Side chains at the interface of a minibinder and YtxJ

The starting design was a helical minibinder of 71 residues, modelled against the bacillithiol system redox-active protein YtxJ from Bacteroidota.

Target sequence: MNWNILENLTQLEQIKQESFEKKMLVFKHSTRCIVSKMALKQFEKDFNLDNSITPYFLDLIANRHISNQIAEDYSVEHQSPQIILIENGKAIFNASHSEIDALELANL

Starting binder: SDYERLKRLFVRRLTRSPDFKPSEAEFLFEVYMGKRPGRGRAAYRLARLLFEDLEEEMPEFRRLMRRYRAQ

Predicted complex (target, then binder):
Amino acid sequence: MNWNILENLTQLEQIKQESFEKKMLVFKHSTRCIVSKMALKQFEKDFNLDNSITPYFLDLIANRHISNQIAEDYSVEHQSPQIILIENGKAIFNASHSEIDALELANL
Amino acid sequence: SDYERLKRLFVRRLTRSPDFKPSEAEFLFEVYMGKRPGRGRAAYRLARLLFEDLEEEMPEFRRLMRRYRAQ
Repeated sequence: MNWNILENLTQLEQIKQESFEKKMLVFKHSTRCIVSKMALKQFEKDFNLDNSITPYFLDLIANRHISNQIAEDYSVEHQSPQIILIENGKAIFNASHSEIDALELANL
Repeated sequence: SDYERLKRLFVRRLTRSPDFKPSEAEFLFEVYMGKRPGRGRAAYRLARLLFEDLEEEMPEFRRLMRRYRAQ
């Protein structure tokens, strides 16, 4: 997978604007959590929608403040690990922990 | 019991990070052990990866799983 790295709050406006043309995915990952590590490994293996979804990687150890801003902006409670799918400026899907499944994104 | 000992080891390992809730760790353990249905295939696959990792890295967990499976 080719991740875009989400590490500055200023990127959130760009993500929102781009979501009007293409679905934007945010994967919230904790590098200190074995569950998050295994969920990421499985997600990367299964993800095959690079042409229709732009994936962003958010490191929660370094950037918890960005995760908190996303939770406020899109009304999706922060979880770890978590994916959020954004379309037309709104969160249209989210999944956390054992519910994270890249294969289900094709149905959205 | 060996089941309860395995569960405690699993939960402790998964919750070293405060970002992951003990109740979610218990759910994954129970899904893999066949005591609860998963919510789709992703839960079982994630639990399987976690069990494989713990059996590789934690000799006590591996020993107890071996004993549990032999019963």

The binder's third helix laid Leu46, Leu49, Leu50 and Asp53 across a hydrophobic patch formed by target Ile34, Val35, Met38 and Ala39, and Leu14 joined them from the first helix. In a binder loop, Ser17 met target Cys33, Asp19 met target Ser80, and Phe20 lay against target Val35 and His97. Binder Arg39 and Arg45 formed salt bridges with target Glu99 and Asp46, respectively.

Each step made substitutions in the incumbent, the best binder so far. All structures and binding effects came from computation, not measurement.

Step 1 changed Asp19 to Thr, Phe27 to Ala, Leu50 to Ser and Leu54 to Ser, which sharply lowered predicted affinity. No reliable pose emerged. Leu50 had covered target Ile34, Val35 and Met38, and Asp19 had met target Ser80, while the other two only grazed the target. Small, polar serine probably covered the hydrophobic patch poorly, though no single substitution could be blamed.

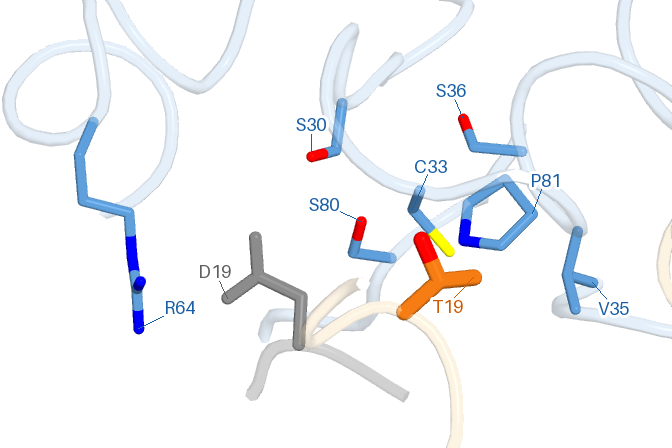
Asp19 to Thr, overlaid on the earlier pose near target Arg64, Ser80 and Pro81, with the old side chain gray, the new one orange and target residues blue. Each close-up shows one of several predicted models, with close polar atoms joined by dashes; the text counts only contacts that most of the models share.

Step 2 brought Arg39 to His, Arg45 to Lys and Leu46 to Phe; relative to the incumbent, predicted binding deteriorated greatly. Both arginines had made salt bridges, and Leu46 had fitted against target Met38, Ala39 and Ser98. The variant could not be placed with confidence. A bulky ring at 46 or the loss of a dependable positive charge at 39 may have contributed.

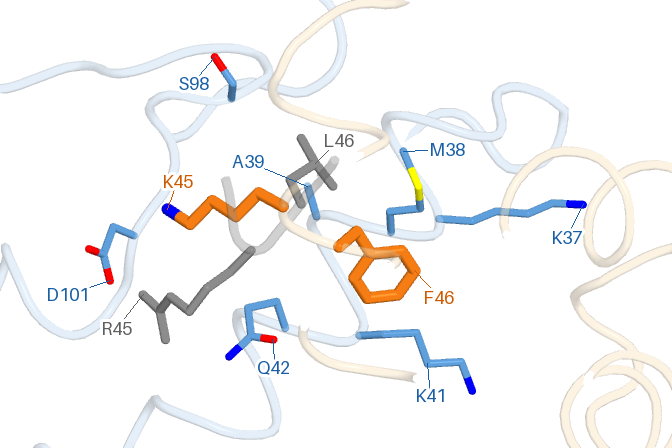
Leu46 to Phe and Arg45 to Lys beside target Met38, Ala39, Gln42 and Ser98.

In step 3, owing to Glu24 to Gln, Arg39 to Tyr, Ala42 to Thr and Leu46 to His, the modelled complex weakened severely. Its pose was too uncertain to show new contacts. Glu24 had touched target His97, and Ala42 target Asp101. Tyrosine could not reproduce the salt bridge to target Glu99, and polar histidine plausibly suited the site of Leu46 badly.

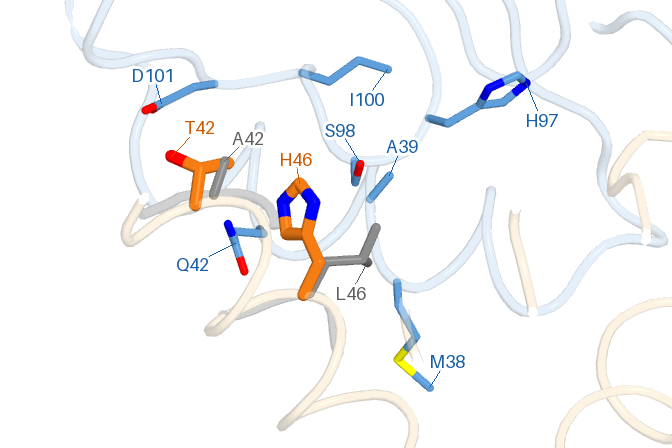
Leu46 to His and Ala42 to Thr on the earlier pose, near target Met38, Ser98 and Asp101.

The binder of step 4, carrying Glu24 to Leu, Glu30 to Asp, Ala42 to Ser and Leu50 to Val, was predicted to underperform the incumbent by a wide margin. It found no convincing pose. Valine shortened a side chain on the hydrophobic patch, and Glu30 had made no lasting target contact, but the old contacts did not explain so large a loss.

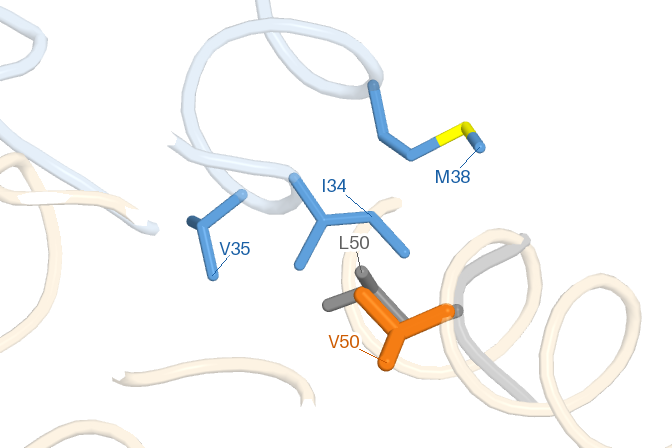
Leu50 to Val on the earlier pose, facing target Ile34, Val35 and Met38.

Step 5 changed Arg5 to Glu, Glu24 to Leu, Leu50 to Val and Asp53 to Glu, which raised predicted affinity. Leu24 still touched target His97, Glu53 kept the old contacts with target Ile34 and Met38, and position 5 stayed out of the interface. Val50 no longer reached target Ile34, but binder Leu54 now did, and Leu28 met target Val35. Neighbours may thus have compensated for the smaller valine. All four substitutions passed into the new incumbent, including two shared with step 4, a reminder that a group's outcome need not apply to each member.

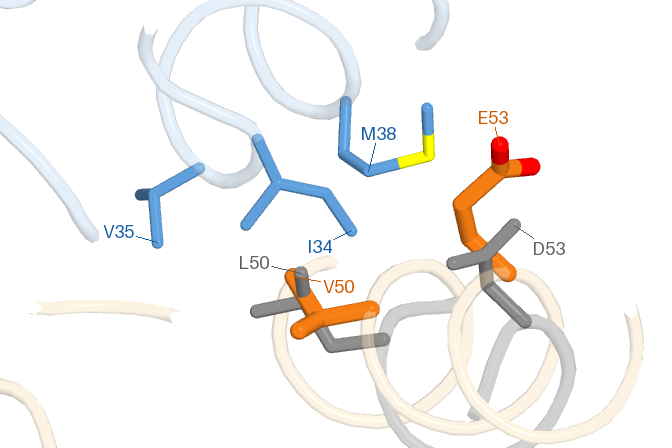
Leu50 to Val and Asp53 to Glu beside target Ile34, Val35 and Met38.

Step 6 brought Pro22 to Val; relative to the incumbent, computed binding deteriorated. Neither residue made steady contact with the target, so the interface offered no explanation. Proline restricts the backbone and may have helped shape the beginning of the second helix.

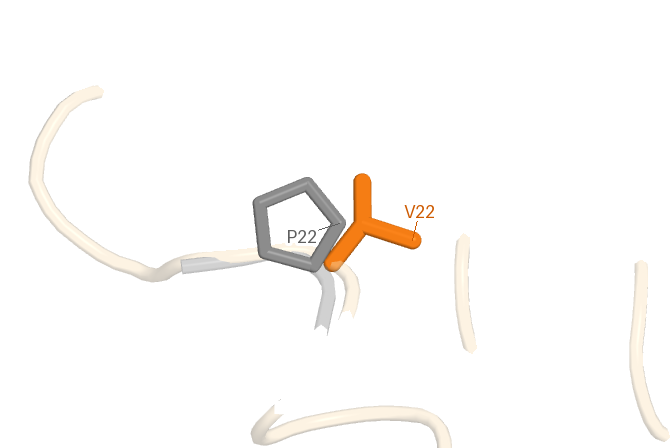
Pro22 to Val, with no target residue close enough to be drawn.

In step 7, owing to Val50 to Trp, the complex was predicted to weaken greatly. Valine had rested on target Val35 and Met38, whereas the tryptophan variant had no dependable pose. Both residues are hydrophobic, so the likely difficulty was fitting the large indole ring between the helices.

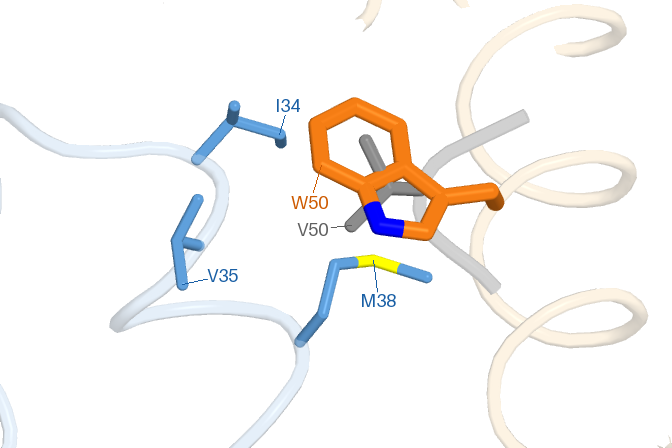
Val50 to Trp next to target Ile34, Val35 and Met38.

The binder of step 8, carrying Leu24 to Glu, Ala42 to Ser and Val50 to Leu, outperformed the incumbent in predicted binding and replaced it. Ser42 kept alanine's contact with target Asp101 and added a hydrogen bond to the backbone of target Ser98. The restored Leu50 reached target Ile34 again, while Glu24 only brushed target His97. Binder Phe20, Leu28 and Leu54 lost their packing against target Cys33, Val35 and Ile34, respectively. The new hydroxyl and the longer leucine plausibly outweighed those losses, though neither was tested alone.

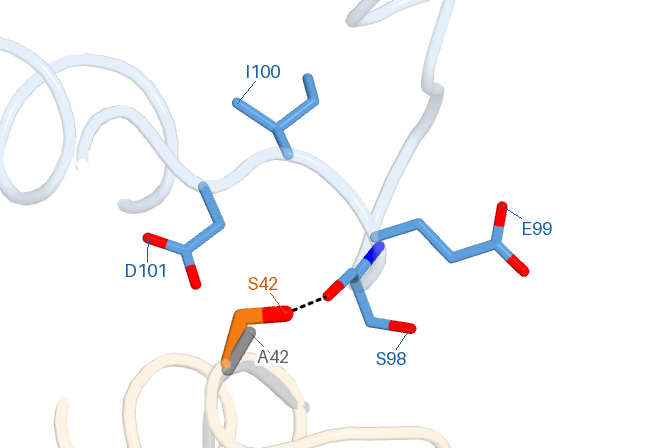
Ala42 to Ser alongside target Ser98, Glu99, Ile100 and Asp101.

Step 9 changed Leu28 to Ile, Ser42 to Gly, Leu49 to Ile and Glu53 to Val, which cut predicted affinity steeply. No trustworthy pose remained. Glycine removed the hydroxyl at 42, valine removed a charge that had paired with target Lys37, and isoleucine reshaped a side chain lying on target Met38 and Gln42. Glycine and beta-branched residues also favor helices less, so the fold itself may have suffered.

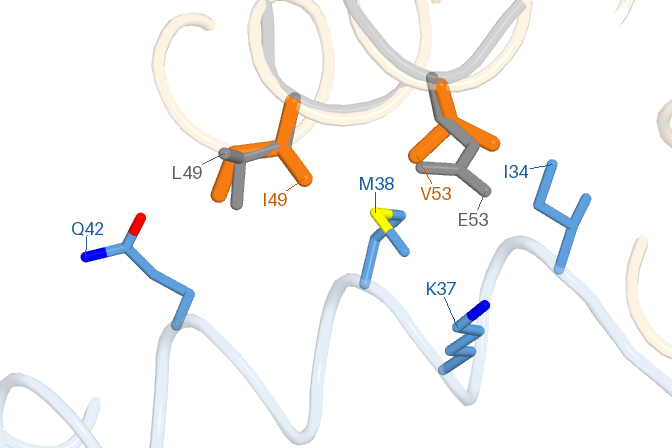
Glu53 to Val and Leu49 to Ile on the earlier pose, near target Ile34, Lys37, Met38 and Gln42.

Step 10 brought Arg41 to Phe, Arg45 to Lys and Leu50 to Pro; against the incumbent, expected binding deteriorated badly. Arg41 had formed salt bridges with target Asp101 and Glu104, and Arg45 with target Asp46 and Asp101. The new arrangement was unresolved, but phenylalanine cannot make such bridges, and proline probably disrupted the third helix.

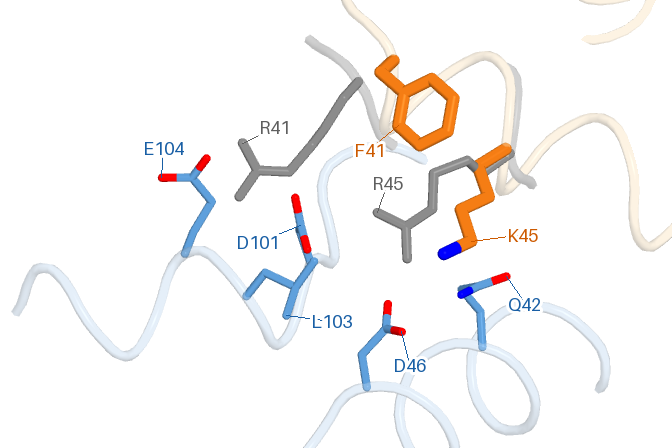
Arg45 to Lys and Arg41 to Phe on the earlier pose, near target Asp46, Asp101 and Glu104.

In step 11, owing to Leu46 to Glu, the modelled complex weakened drastically. Leucine had nestled against target Met38, Ala39 and Ser98, and glutamate left no credible pose. This lone substitution suggested that a carboxylate paid too much for giving up water in that largely nonpolar site.

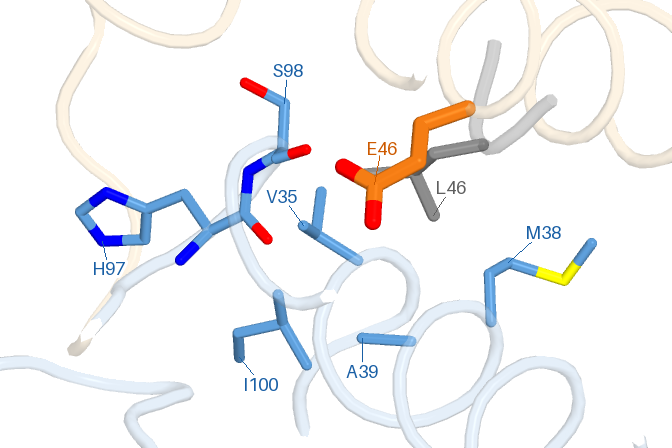
Leu46 to Glu among target Val35, Met38, Ala39 and Ser98.

The binder of step 12, carrying Arg13 to Lys, Arg41 to Tyr, Leu46 to Trp and Leu50 to Val, fell far short of the incumbent in predicted binding. Its placement was uncertain. Arg13 had leaned on target Ile34, and Arg41 had paired with target acids. Since valine at 50 had been tolerated in step 5, crowding at 46 and lost charge at 41 seemed likelier causes.

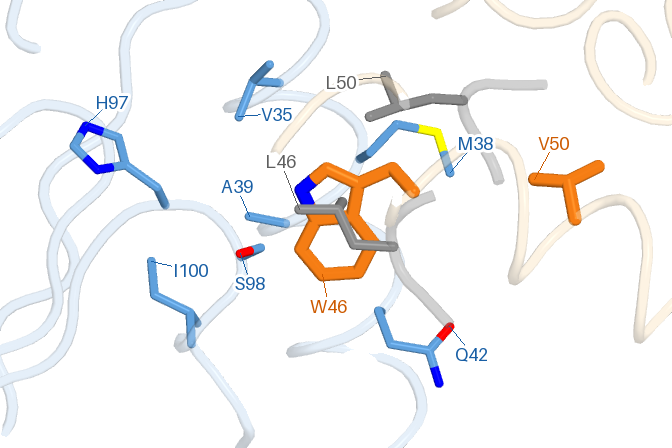
Leu46 to Trp and Leu50 to Val near target Val35, Met38, Ala39 and Ser98.

Step 13 changed Phe20 to Ile, which greatly raised predicted affinity. In the binder's loop, isoleucine kept the contacts with target Val35 and His97 and added target Cys33. Nearby, Asp19 gained a hydrogen bond to target Ser80, and Glu24 settled against target His97. The compact, branched side chain apparently let this region seat more closely than the flat ring had. The variant became the incumbent.

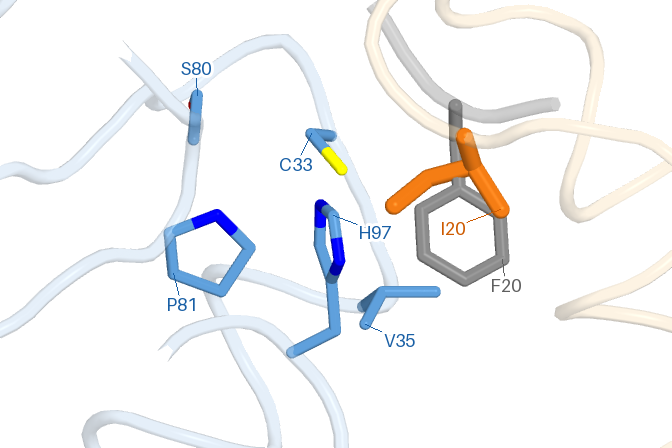
Phe20 to Ile among target Cys33, Val35, Ser80 and His97.

Step 14 brought Leu14 to Arg, Glu24 to Thr, Leu50 to Phe and Glu57 to Leu; relative to the incumbent, predicted binding deteriorated severely. No clear pose was found. Both original leucines had covered target Ile34 and Val35, while Glu57 had only skimmed the patch. Bringing a charge and a large ring onto that surface probably spoiled the fit.

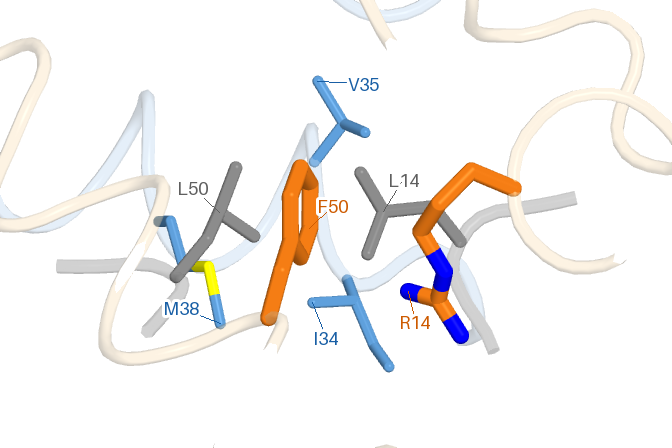
Leu50 to Phe and Leu14 to Arg facing target Ile34, Val35 and Met38.

In step 15, owing to Ile20 to Tyr, the computed complex became much weaker. Tyrosine still touched target Cys33, Val35 and His97, but the hydrogen bond from binder Asp19 to target Ser80 disappeared. That bond had also been absent with phenylalanine, suggesting that an aromatic ring held the loop in a less favorable position.

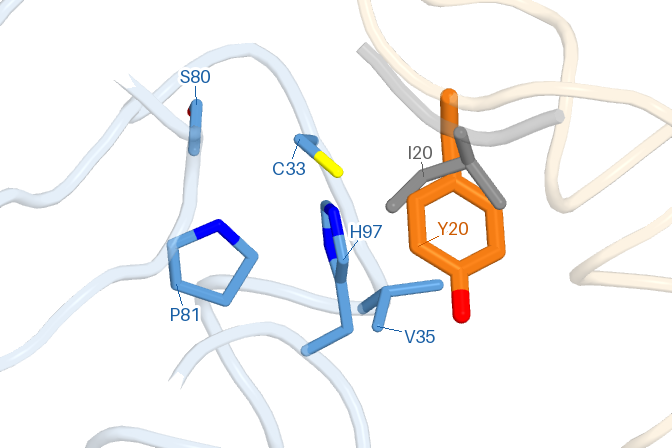
Ile20 to Tyr among target Cys33, Val35, Ser80 and His97.

The binder of step 16, carrying Ser42 to Tyr, Arg45 to Tyr and Leu50 to Ile, was predicted to bind far less well than the incumbent. Tyr42 touched target Gln42 and Asp101 and hydrogen bonded to target Asp46, but gave up the bond to target Ser98. Tyr45 lost arginine's salt bridge and had no stable partner, while Ile50 kept leucine's contacts. Binder Arg13 and Ile20 parted from target Ile34 and His97, respectively, and Asp19 lost its hydrogen bond to target Ser80, though it paired with target Arg64. Such scattered changes suggested that the whole binder had shifted.

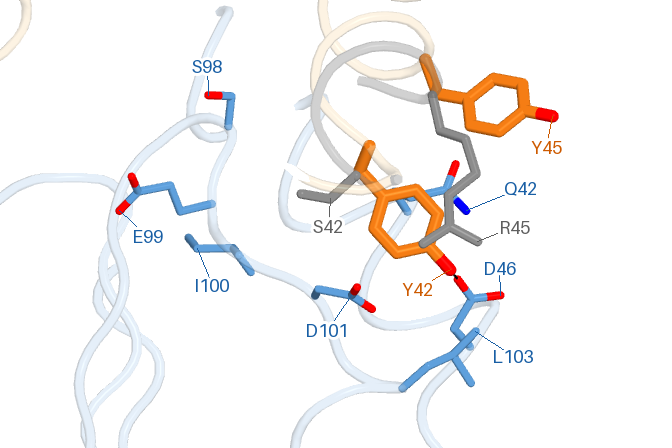
Ser42 to Tyr and Arg45 to Tyr near target Gln42, Asp46, Ser98 and Asp101.

Step 17 changed Arg13 to Met, Leu50 to Arg and Leu54 to Val, which lowered expected affinity greatly. All three original residues had bordered target Ile34, Leu54 only loosely, and the variant lacked a reliable pose. The leading suspect was the charge placed at 50, directly over the hydrophobic patch.

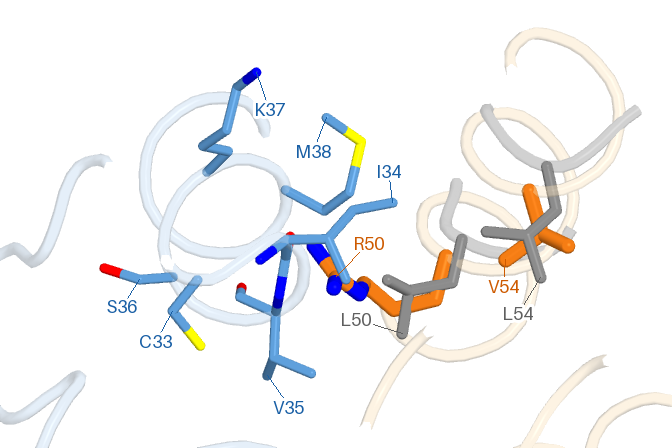
Leu50 to Arg and Leu54 to Val on the earlier pose, near target Ile34, Val35 and Met38.

Step 18 brought Ile20 to Asn, Glu24 to Arg, Leu50 to Ala and Leu54 to Pro; against the incumbent, modelled binding deteriorated sharply. New contacts could not be assigned. Asparagine and alanine offered less nonpolar surface where Ile20 and Leu50 had covered target Val35. The reversed charge beside target His97 and a proline in the third helix may have added to the cost.

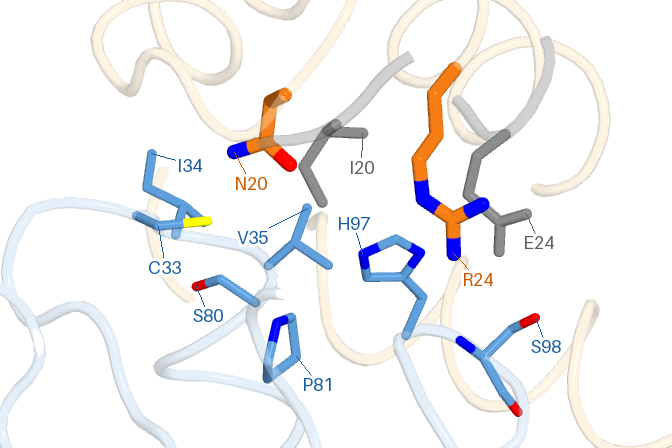
Ile20 to Asn and Glu24 to Arg near target Cys33, Val35 and His97.

The best design overall was the incumbent from step 13. It differed from the start by Arg5 to Glu, Phe20 to Ile, Ala42 to Ser and Asp53 to Glu, and was predicted to bind far better, with a confidently modelled interface.

Final binder: SDYEELKRLFVRRLTRSPDIKPSEAEFLFEVYMGKRPGRGRSAYRLARLLFEELEEEMPEFRRLMRRYRAQ

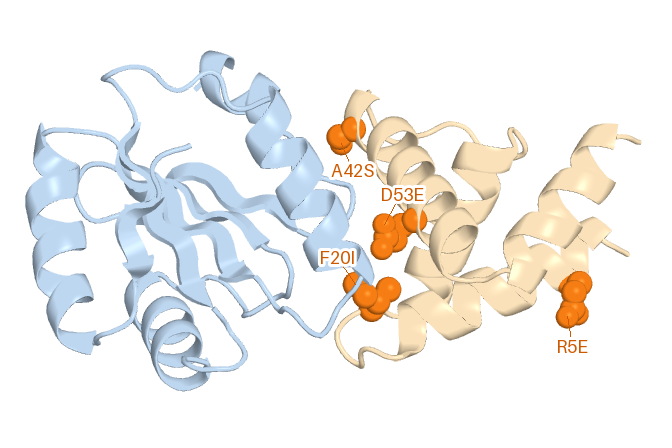
The whole final complex, with the target pale blue, the binder pale orange and side chains that differ from the start as orange spheres.

The predictions favored aliphatic side chains of moderate size over target Ile34, Val35, Met38 and Ala39, supplied by binder leucines 14, 46, 49 and 50. Valine at 50 was acceptable in one setting. In the loop they favored isoleucine at 20, the only gain traced to a single substitution, with Asp19 hydrogen bonding to target Ser80. On less direct evidence, they favored a small serine at 42 reaching the backbone of target Ser98, arginines at 41 and 45 facing target Asp101 and Asp46, and glutamate at 53 beside target Ile34 and Met38.

Single substitutions argued against aromatic rings at binder position 20, glutamate at 46, tryptophan at 50 and valine in place of Pro22. Grouped substitutions suggested, less firmly, that predicted binding was best served by keeping polar or bulky residues off the hydrophobic patch, retaining the arginine salt bridges and leaving proline and glycine out of the third helix's binding face.